Mutating a minibinder against a DUF952 domain-containing protein

The target is a DUF952 domain-containing protein from Cyanophyceae.

Target sequence: MQIVFHIVARKETENRKSRAYYEPSSLLTEGFIHCSYLHQVCRVANLFYQGQTDLLLMEIDKTKIGCQVIDEDLYDSGETFPHVYGKIPWYAVIAVHEFPTNEDGTFNLPSSVVAK

Starting binder: MSARERRRERIKEAVEEIKRRAREIRESGSSDSEAKRELFDFLEDMAPPGDLIDAYALAEKKLDER

Predicted structure:
């Protein structure tokens, strides 16, 4: 099973029960949803989300997304990330994990992810 | 030109602006922490196309280069 992850604020998941798809504003403005492979999650969190609270980590079955997923390095950073070019059906989301910071504001993978 | 191609051209322009700004900051003599804050503030003001995470990854790389 191929897995990608997506870091999201809890408020962005509030429509889950009323909609078949996760469709964040970035899909409308940028044309894709930014995701991470497991080994990239904490670095992205510490780079962009450090100190932020009330975050969730969506665990997604890549094979169930349905739309094109492209590993890209758009900004020539030296690293590719999986970009999802369409909305993600909620049935592709295997789990939604709490993603709290450590005391110093950094992140580690949730134990619920590592135990799998 | 497709929407994806247009976005890539806009991103290409943003990449060059980020590189230029990073060079200016490095040449100004800012400390590492000041330089990171200055470049990230620039990114938020510029509102680069694509996800900000991708732009931040580039900015981090450019600040770490010797």
């Amino acid at each position: 099973m191929q897995i990608v992850f997506h870091i999201v604020a809890r408020k962005e998941t509030e429509n889950r029960k009323s909609r078949a798809y996760y469709e964040p504003s970035s899909l409308l403005t940028e044309g894709f949803i930014h995701c991470s492979y497991l080994h990239q999650v904490c670095r992205v969190a510490n780079l962009f989300y450090q100190g932020q609270t009330d975050l969730l980590l969506m665990e997604i079955d890549k094979t169930k997304i349905g739309c094109q997923v492209i590993d890209e390095d758009l900004y020539d950073s030296g690293e590719t990330f999986p970009h999802v070019y369409g909305k993600i059906p909620w049935y592709a989301v295997i789990a939604v994990h709490e993603f709290p910071t450590n005391e110093d504001g950094t992140f580690n993978l949730p134990s619920s992810v590592v135990a799998k | 030109m497709s929407a994806r191609e247009r976005r890539r051209e806009r991103i290409k322009e943003a990449v060059e602006e980020i590189k230029r700004r990073a060079r200016e900051i490095r040449e100004s003599g800012s400390s590492d922490s000041e330089a990171k804050r200055e470049l990230f503030d620039f990114l938020e003001d510029m509102a680069p196309p694509g996800d900000l995470i991708d732009a931040y990854a580039l900015a981090e790389k450019k600040l770490d280069e010797r």

Nothing here is measured: all structures and binding effects are computational predictions.

Step 1 makes I11V and A47V in the starting binder. I11, in helix 1, rests on target L74 and Y75, while loop residue A47 has no lasting target contact. With both in place, predicted binding rises, and the variant becomes the running best. V11 keeps the same partners and V47 reaches target Y75, which gains a hydrogen bond from binder D51 but loses its contacts with binder A14, P48 and P49. The valines may fit better around this ring, though their contributions cannot be separated.

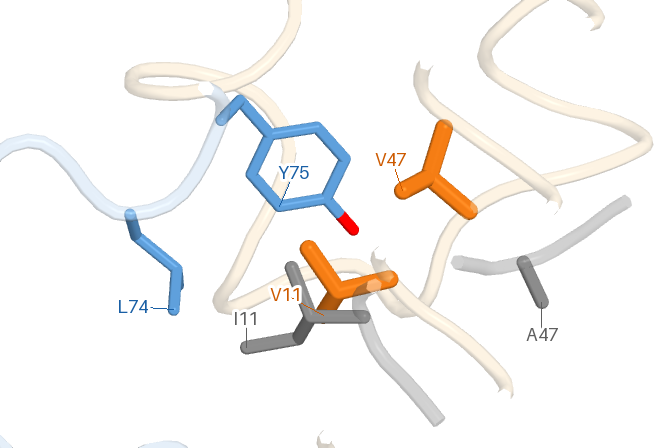
I11V and A47V beside target L74 and Y75, with old side chains in gray, new ones in orange and target residues in blue. In every panel, a dashed line is a polar contact in that particular model; the discussion ignores those that don't recur across predictions.

Step 2 tries R7M, A57R and K61W. Binder R7 touches target F32 and L74 and hydrogen-bonds to Y85; in helix 3, A57 meets target F81 and K61 bonds to the backbone of target S77. Against the running best, the variant loses heavily on predicted affinity. It cannot be reliably placed on the target. Lost hydrogen bonds or a charge beside the F81 ring could be responsible.

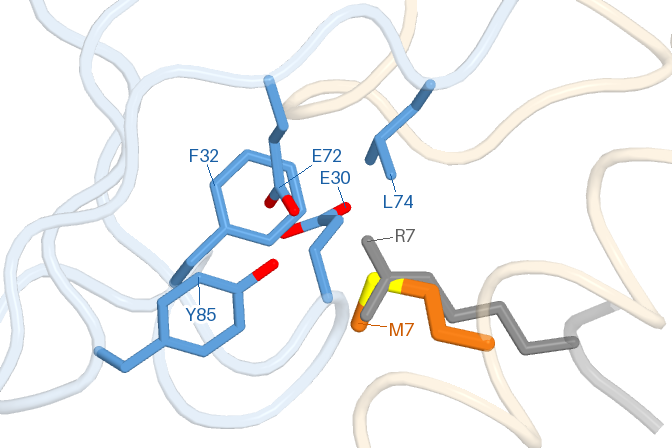
R7M among target E30, F32, E72, L74 and Y85.

Step 3 makes D51A and D54R in helix 3. Binder D51 hydrogen-bonds to target Y75, and D54 to target H34 and H83. The pair is predicted to weaken binding sharply. No dependable bound structure emerges. A long cation is probably a poor substitute for a carboxylate between the histidines, although D51A may also contribute.

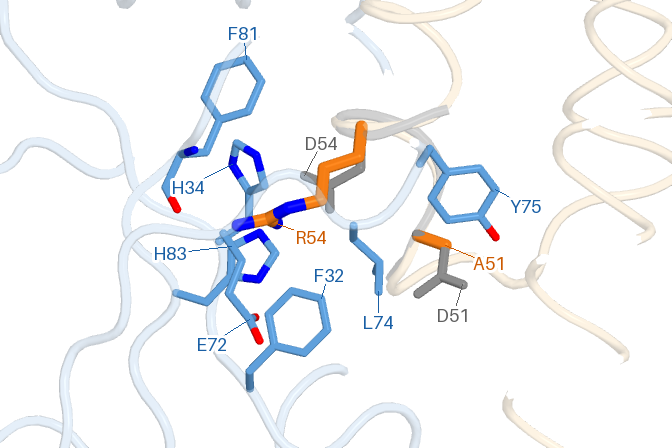
D54R and D51A, overlaid on the earlier design's pose, near target H34, Y75 and H83.

Step 4 combines V11T, K19Q and E60V. Binder V11 lies against target L74 and Y75, while K19 and E60 form salt bridges with target D76 and R43, respectively. The expected effect on affinity is detrimental. T11 keeps its neighbors, Q19 lets go of the target, and V60 touches target L47. Giving up the charge pairs and putting a hydroxyl on a nonpolar patch are both plausible costs.

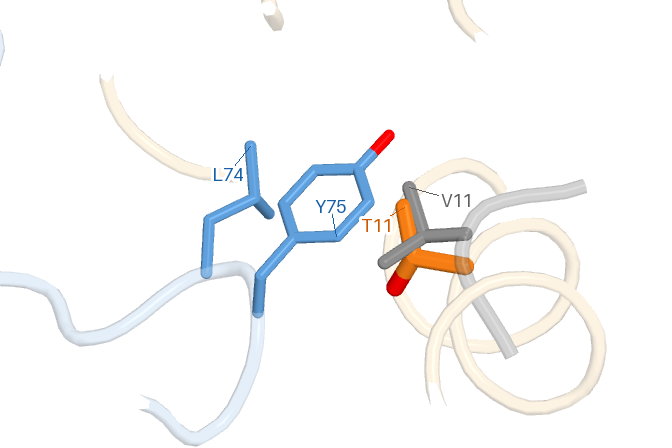
V11T beside target L74 and Y75.

Step 5 enlarges two helix 3 residues with L52F and A57V. Binder L52 contacts target F48, and A57 contacts target F81. The modelled variant behaves about like the running best and is not kept. Each new side chain has the same partner as before, while binder R7 loses its bond to target Y85 and binder K19 its salt bridge. The added bulk seems to find little new surface.

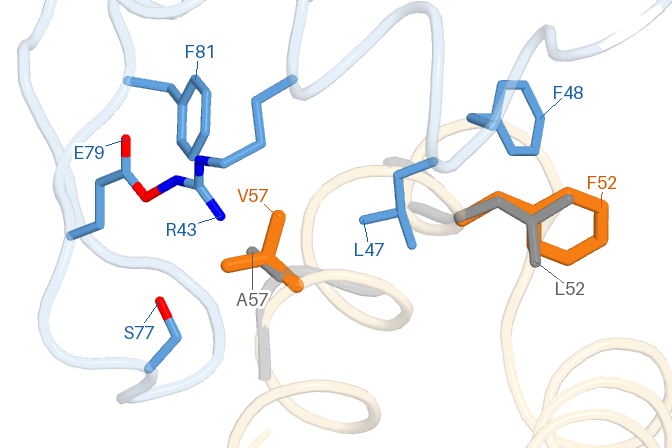
A57V and L52F near target L47, F48 and F81.

Step 6 makes V11M and V15L in helix 1, where both valines lean on target Y75 and V11 also meets target L74. Computed binding is far down versus the running best. The binder's position becomes uncertain, perhaps because the space beside Y75 suits compact, beta-branched side chains better than these replacements.

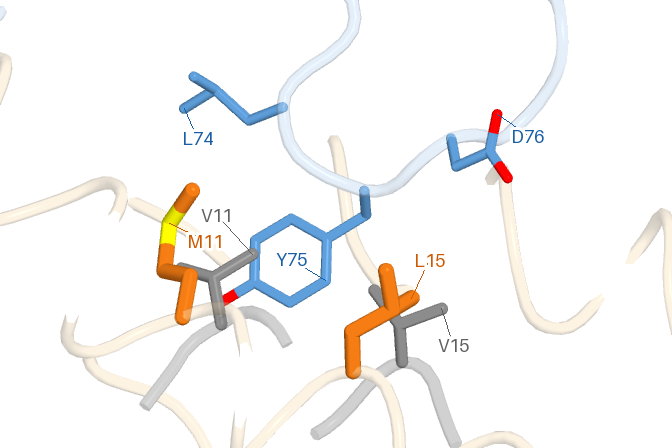
V11M and V15L beside target L74, Y75 and D76.

Step 7 pairs A14E with A57F. Binder A14 only grazes target Y75, and A57 sits against target F81. With these mutations in place, predicted binding rises, and both are carried forward. E14 lies against target Y75 and hydrogen-bonds to it, while F57 spreads across target R43, V44, L47, E79 and F81. Both plausibly fill space the alanines leave empty, outweighing the loss of the binder's K19 salt bridge and D51 hydrogen bond.

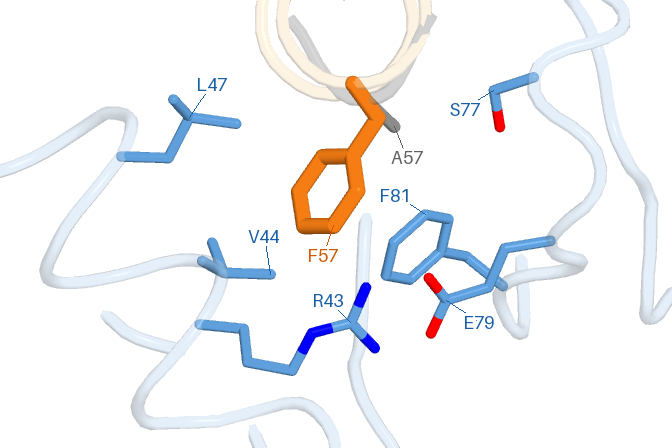
A57F among target R43, V44, L47, S77, E79 and F81.

Step 8 tries G50H and A55Y in helix 3. The backbone of binder G50 hydrogen-bonds to target E30, and A55 touches target Y75. Against the running best, the variant loses by a wide margin on computed affinity. No trustworthy arrangement of the complex results. Small residues may be what lets this part of the helix approach the target.

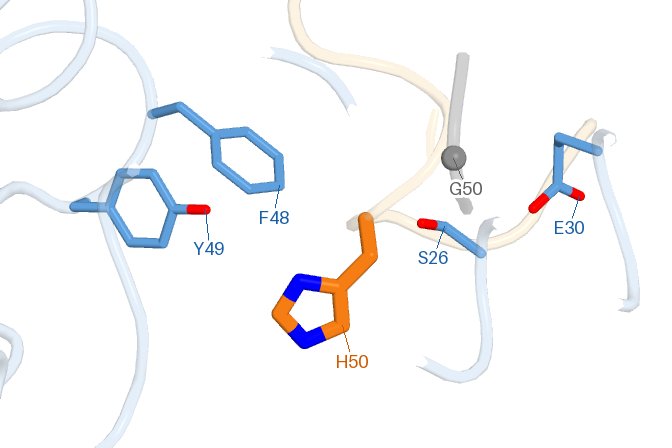
G50H, overlaid on the earlier design's pose, with target S26, E30, F48 and Y49.

Step 9 combines R7A, V11I and K61R. Binder R7 bonds to target Y85 and the E30 backbone and touches F32. Binder V11 meets target L74 and Y75, and K61 bonds to the target S77 backbone. The set is predicted to weaken binding. A7 retains only target F32, I11 keeps the same partners, and R61 bonds to the backbones of target D76 and S77. Losing the R7 hydrogen bonds is a likely cost, though it is not isolated.

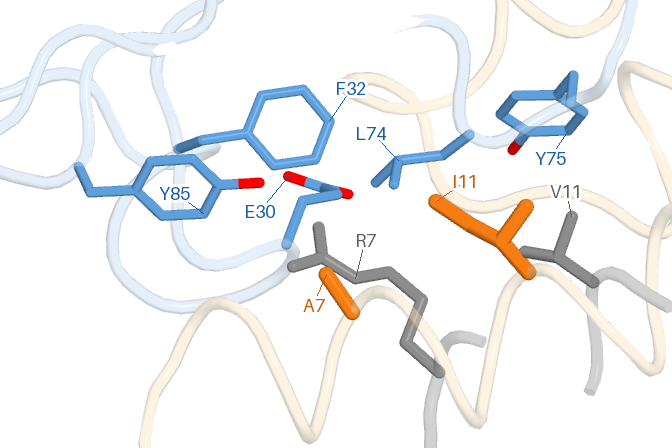
R7A and V11I with target E30, F32, L74, Y75 and Y85.

Step 10 makes L58W alone, replacing a helix 3 leucine that rests on target Y75 and S77. The predicted effect on affinity is strongly detrimental. The binder no longer has a well-defined placement, which suggests that the broad, rigid indole does not fit against this target loop.

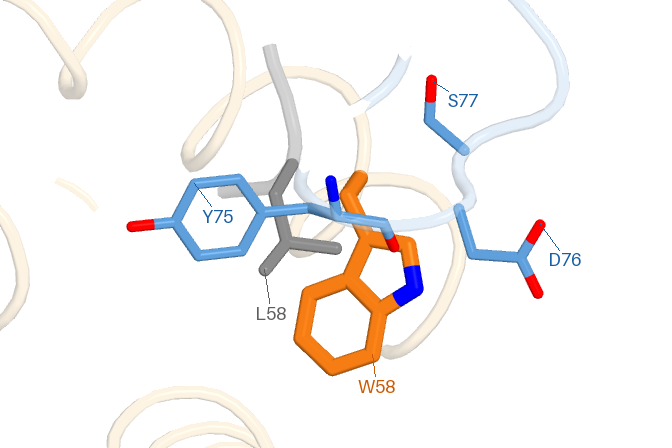
L58W beside target Y75, D76 and S77.

Step 11 pairs R4L with F57H. Binder R4 forms a salt bridge with target E72 and touches Y85, while F57 covers target R43, V44, L47, E79 and F81. The modelled variant behaves as a weaker binder. L4 keeps only target Y85, and H57 no longer reaches target R43 or E79. The missing salt bridge and the smaller, more polar ring could each matter.

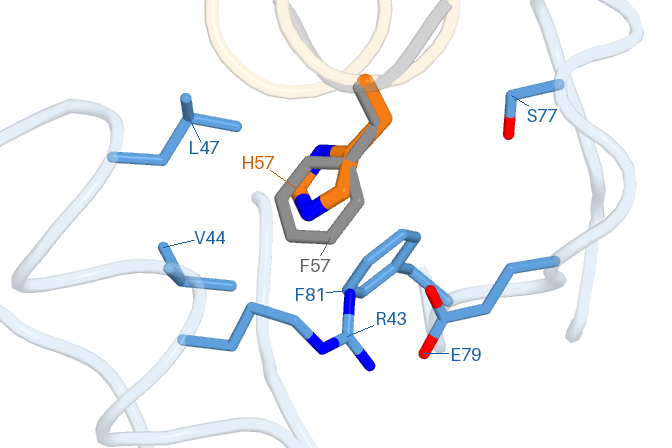
F57H among target R43, V44, L47, S77, E79 and F81.

Step 12 makes E14L, A55N and E60V. Binder E14 hydrogen-bonds to target Y75, A55 lies against that same tyrosine, and E60 now touches target L47. Predicted binding is steeply down versus the running best. The complex is too uncertain to read contacts from. Leucine cannot supply the side-chain hydrogen bond, and asparagine may crowd the ring.

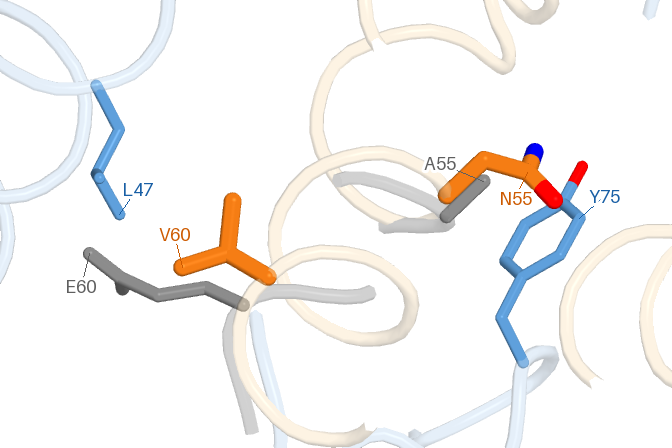
E60V and A55N with target L47 and Y75.

Step 13 reverses a charge with E14R, at the helix 1 residue that touches and hydrogen-bonds to target Y75. With E14R in place, computed binding rises, and this becomes the running best. R14 preserves both interactions. Binder K19 regains its salt bridge to target D76 and binder D51 its bond to target Y75, though binder R7 and K61 each give up a hydrogen bond. A positive charge may better suit this acidic target loop.

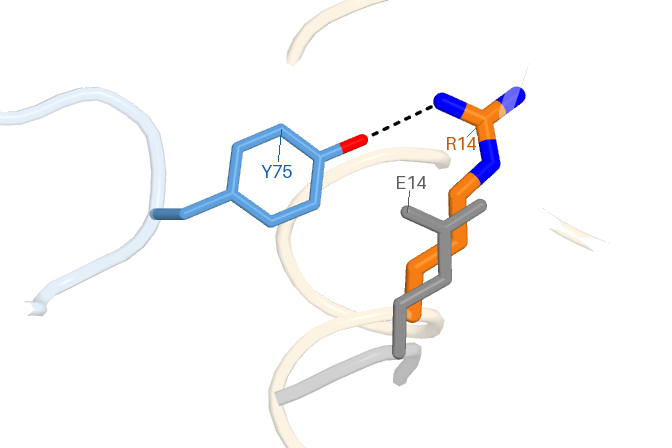
E14R beside target Y75.

Step 14 makes V15I, slightly extending a helix 1 side chain that contacts target Y75. Against the running best, the variant roughly ties on predicted affinity, so valine stays. I15 touches the same tyrosine and nothing new; the extra carbon appears tolerated but unused.

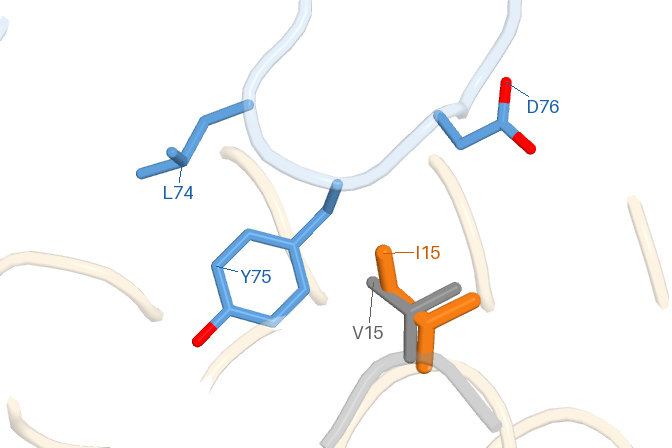
V15I beside target L74, Y75 and D76.

Step 15 combines I18M, E44R and Y56F. Binder I18 meets target Y75, E44 in helix 2 has no stable target partner, and Y56 lies on target L47 and F48. Together they are expected to weaken binding. M18 drops away from target Y75, R44 only brushes target F48, and F56 keeps the old contacts. The binder's K19 salt bridge and its R7 bond to target E30 also disappear, so a looser helix 1 is a possible cause.

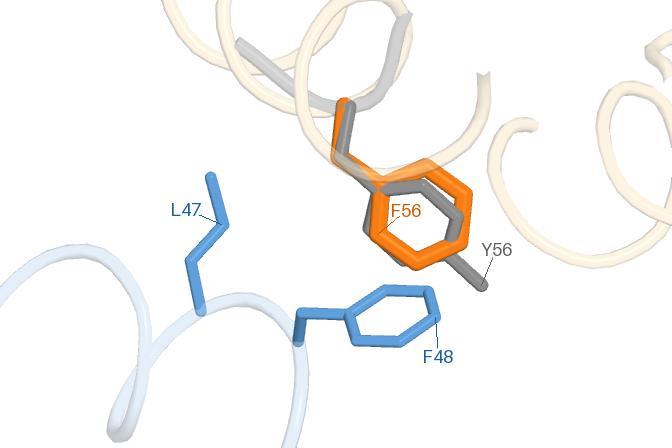
Y56F beside target L47 and F48.

Step 16 makes F57L alone, where the binder's ring now contacts target R43, V44, L47 and F81. The computed effect on affinity is detrimental. L57 reaches only L47 and F81, and binder R8 loses its salt bridge to target E72. Being hydrophobic is apparently not enough here, and the breadth of the phenyl ring seems to count.

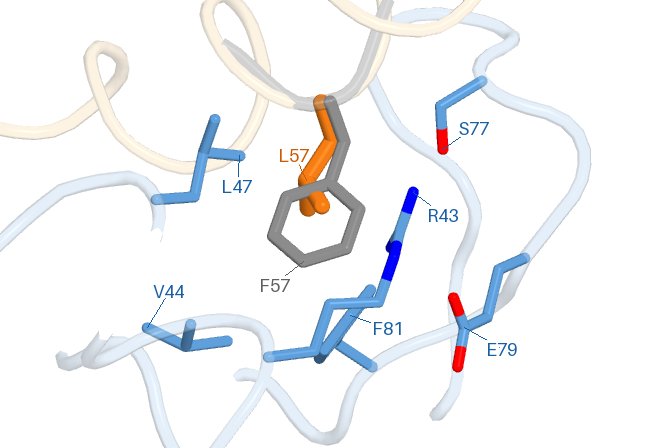
F57L among target R43, V44, L47, S77, E79 and F81.

Step 17 pairs P48Y with Y56F. Binder loop residue P48 touches target E30, and Y56 rests on target L47 and F48. In the prediction, the variant behaves as a badly compromised binder. Both new residues keep those partners, but binder R14 loses its hold on target Y75. Replacing the proline may disturb the loop and the packing around it, although the contacts alone do not explain so large a drop.

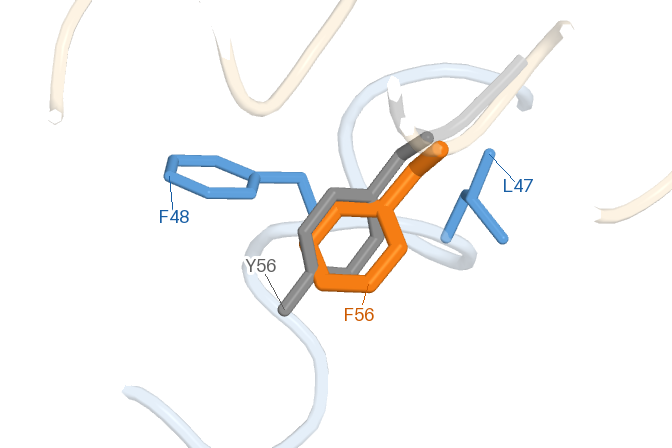
Y56F with target L47 and F48.

Step 18 combines L43I, Y56F and E60K. Binder L43, in helix 2, makes no persistent target contact; Y56 touches target L47 and F48, and E60 touches target L47. Predicted binding is up versus the running best, and all three are kept. The mutated positions have unchanged partners, and binder V47 regains target Y75, so the contacts explain little. Since Y56F appears in both better and worse variants, its companions probably decide those outcomes.

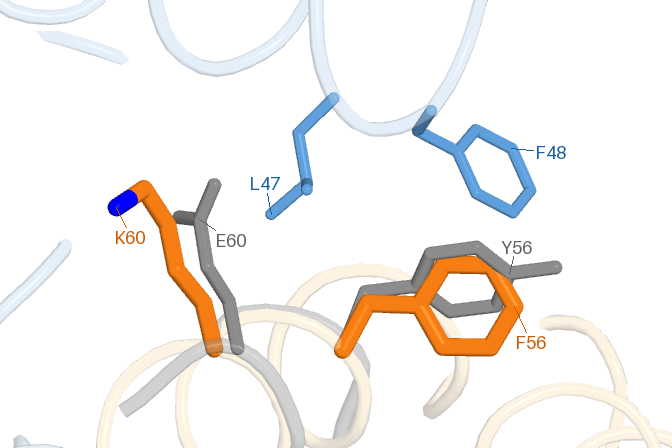
Y56F and E60K beside target L47 and F48.

The step 18 design is the best overall, with predicted binding far better than at the start. It carries I11V, A14R, L43I, A47V, Y56F, A57F and E60K.

Final binder: MSARERRRERVKERVEEIKRRAREIRESGSSDSEAKRELFDFIEDMVPPGDLIDAFFLAKKKLDER

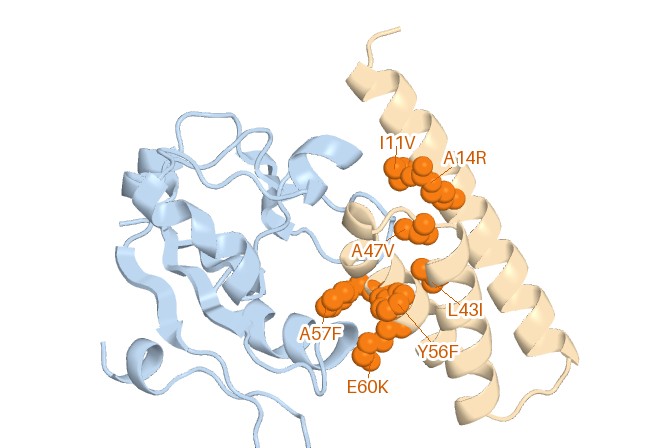
The whole final complex, with the target in pale blue, the binder in pale orange and side chains that differ from the start as orange spheres.

The predictions favor a binder that closely surrounds target Y75. Binder V11, V15, I18, V47, A55 and L58 supply aliphatic surface, while R14 and D51 add hydrogen bonds. Arginine is preferred to glutamate at position 14, and isoleucine does about as well as valine at 15. On the target's hydrophobic patch around V44, L47, F48 and F81, the favored design places L52, I53, F56 and F57, with phenylalanine preferred to leucine at 57. It also keeps its polar anchors: binder D54 to target H34 and H83, binder R7 to the target E30 backbone, and binder R8 and K19 to target E72 and D76.

The predictions disfavor tryptophan at binder position 58. Less certainly, because those mutations come in groups, they argue against bulky residues at 50 and 55, methionine at 11 together with leucine at 15, replacing P48, removing the aspartates at 51 and 54, and stripping basic residues from helix 1.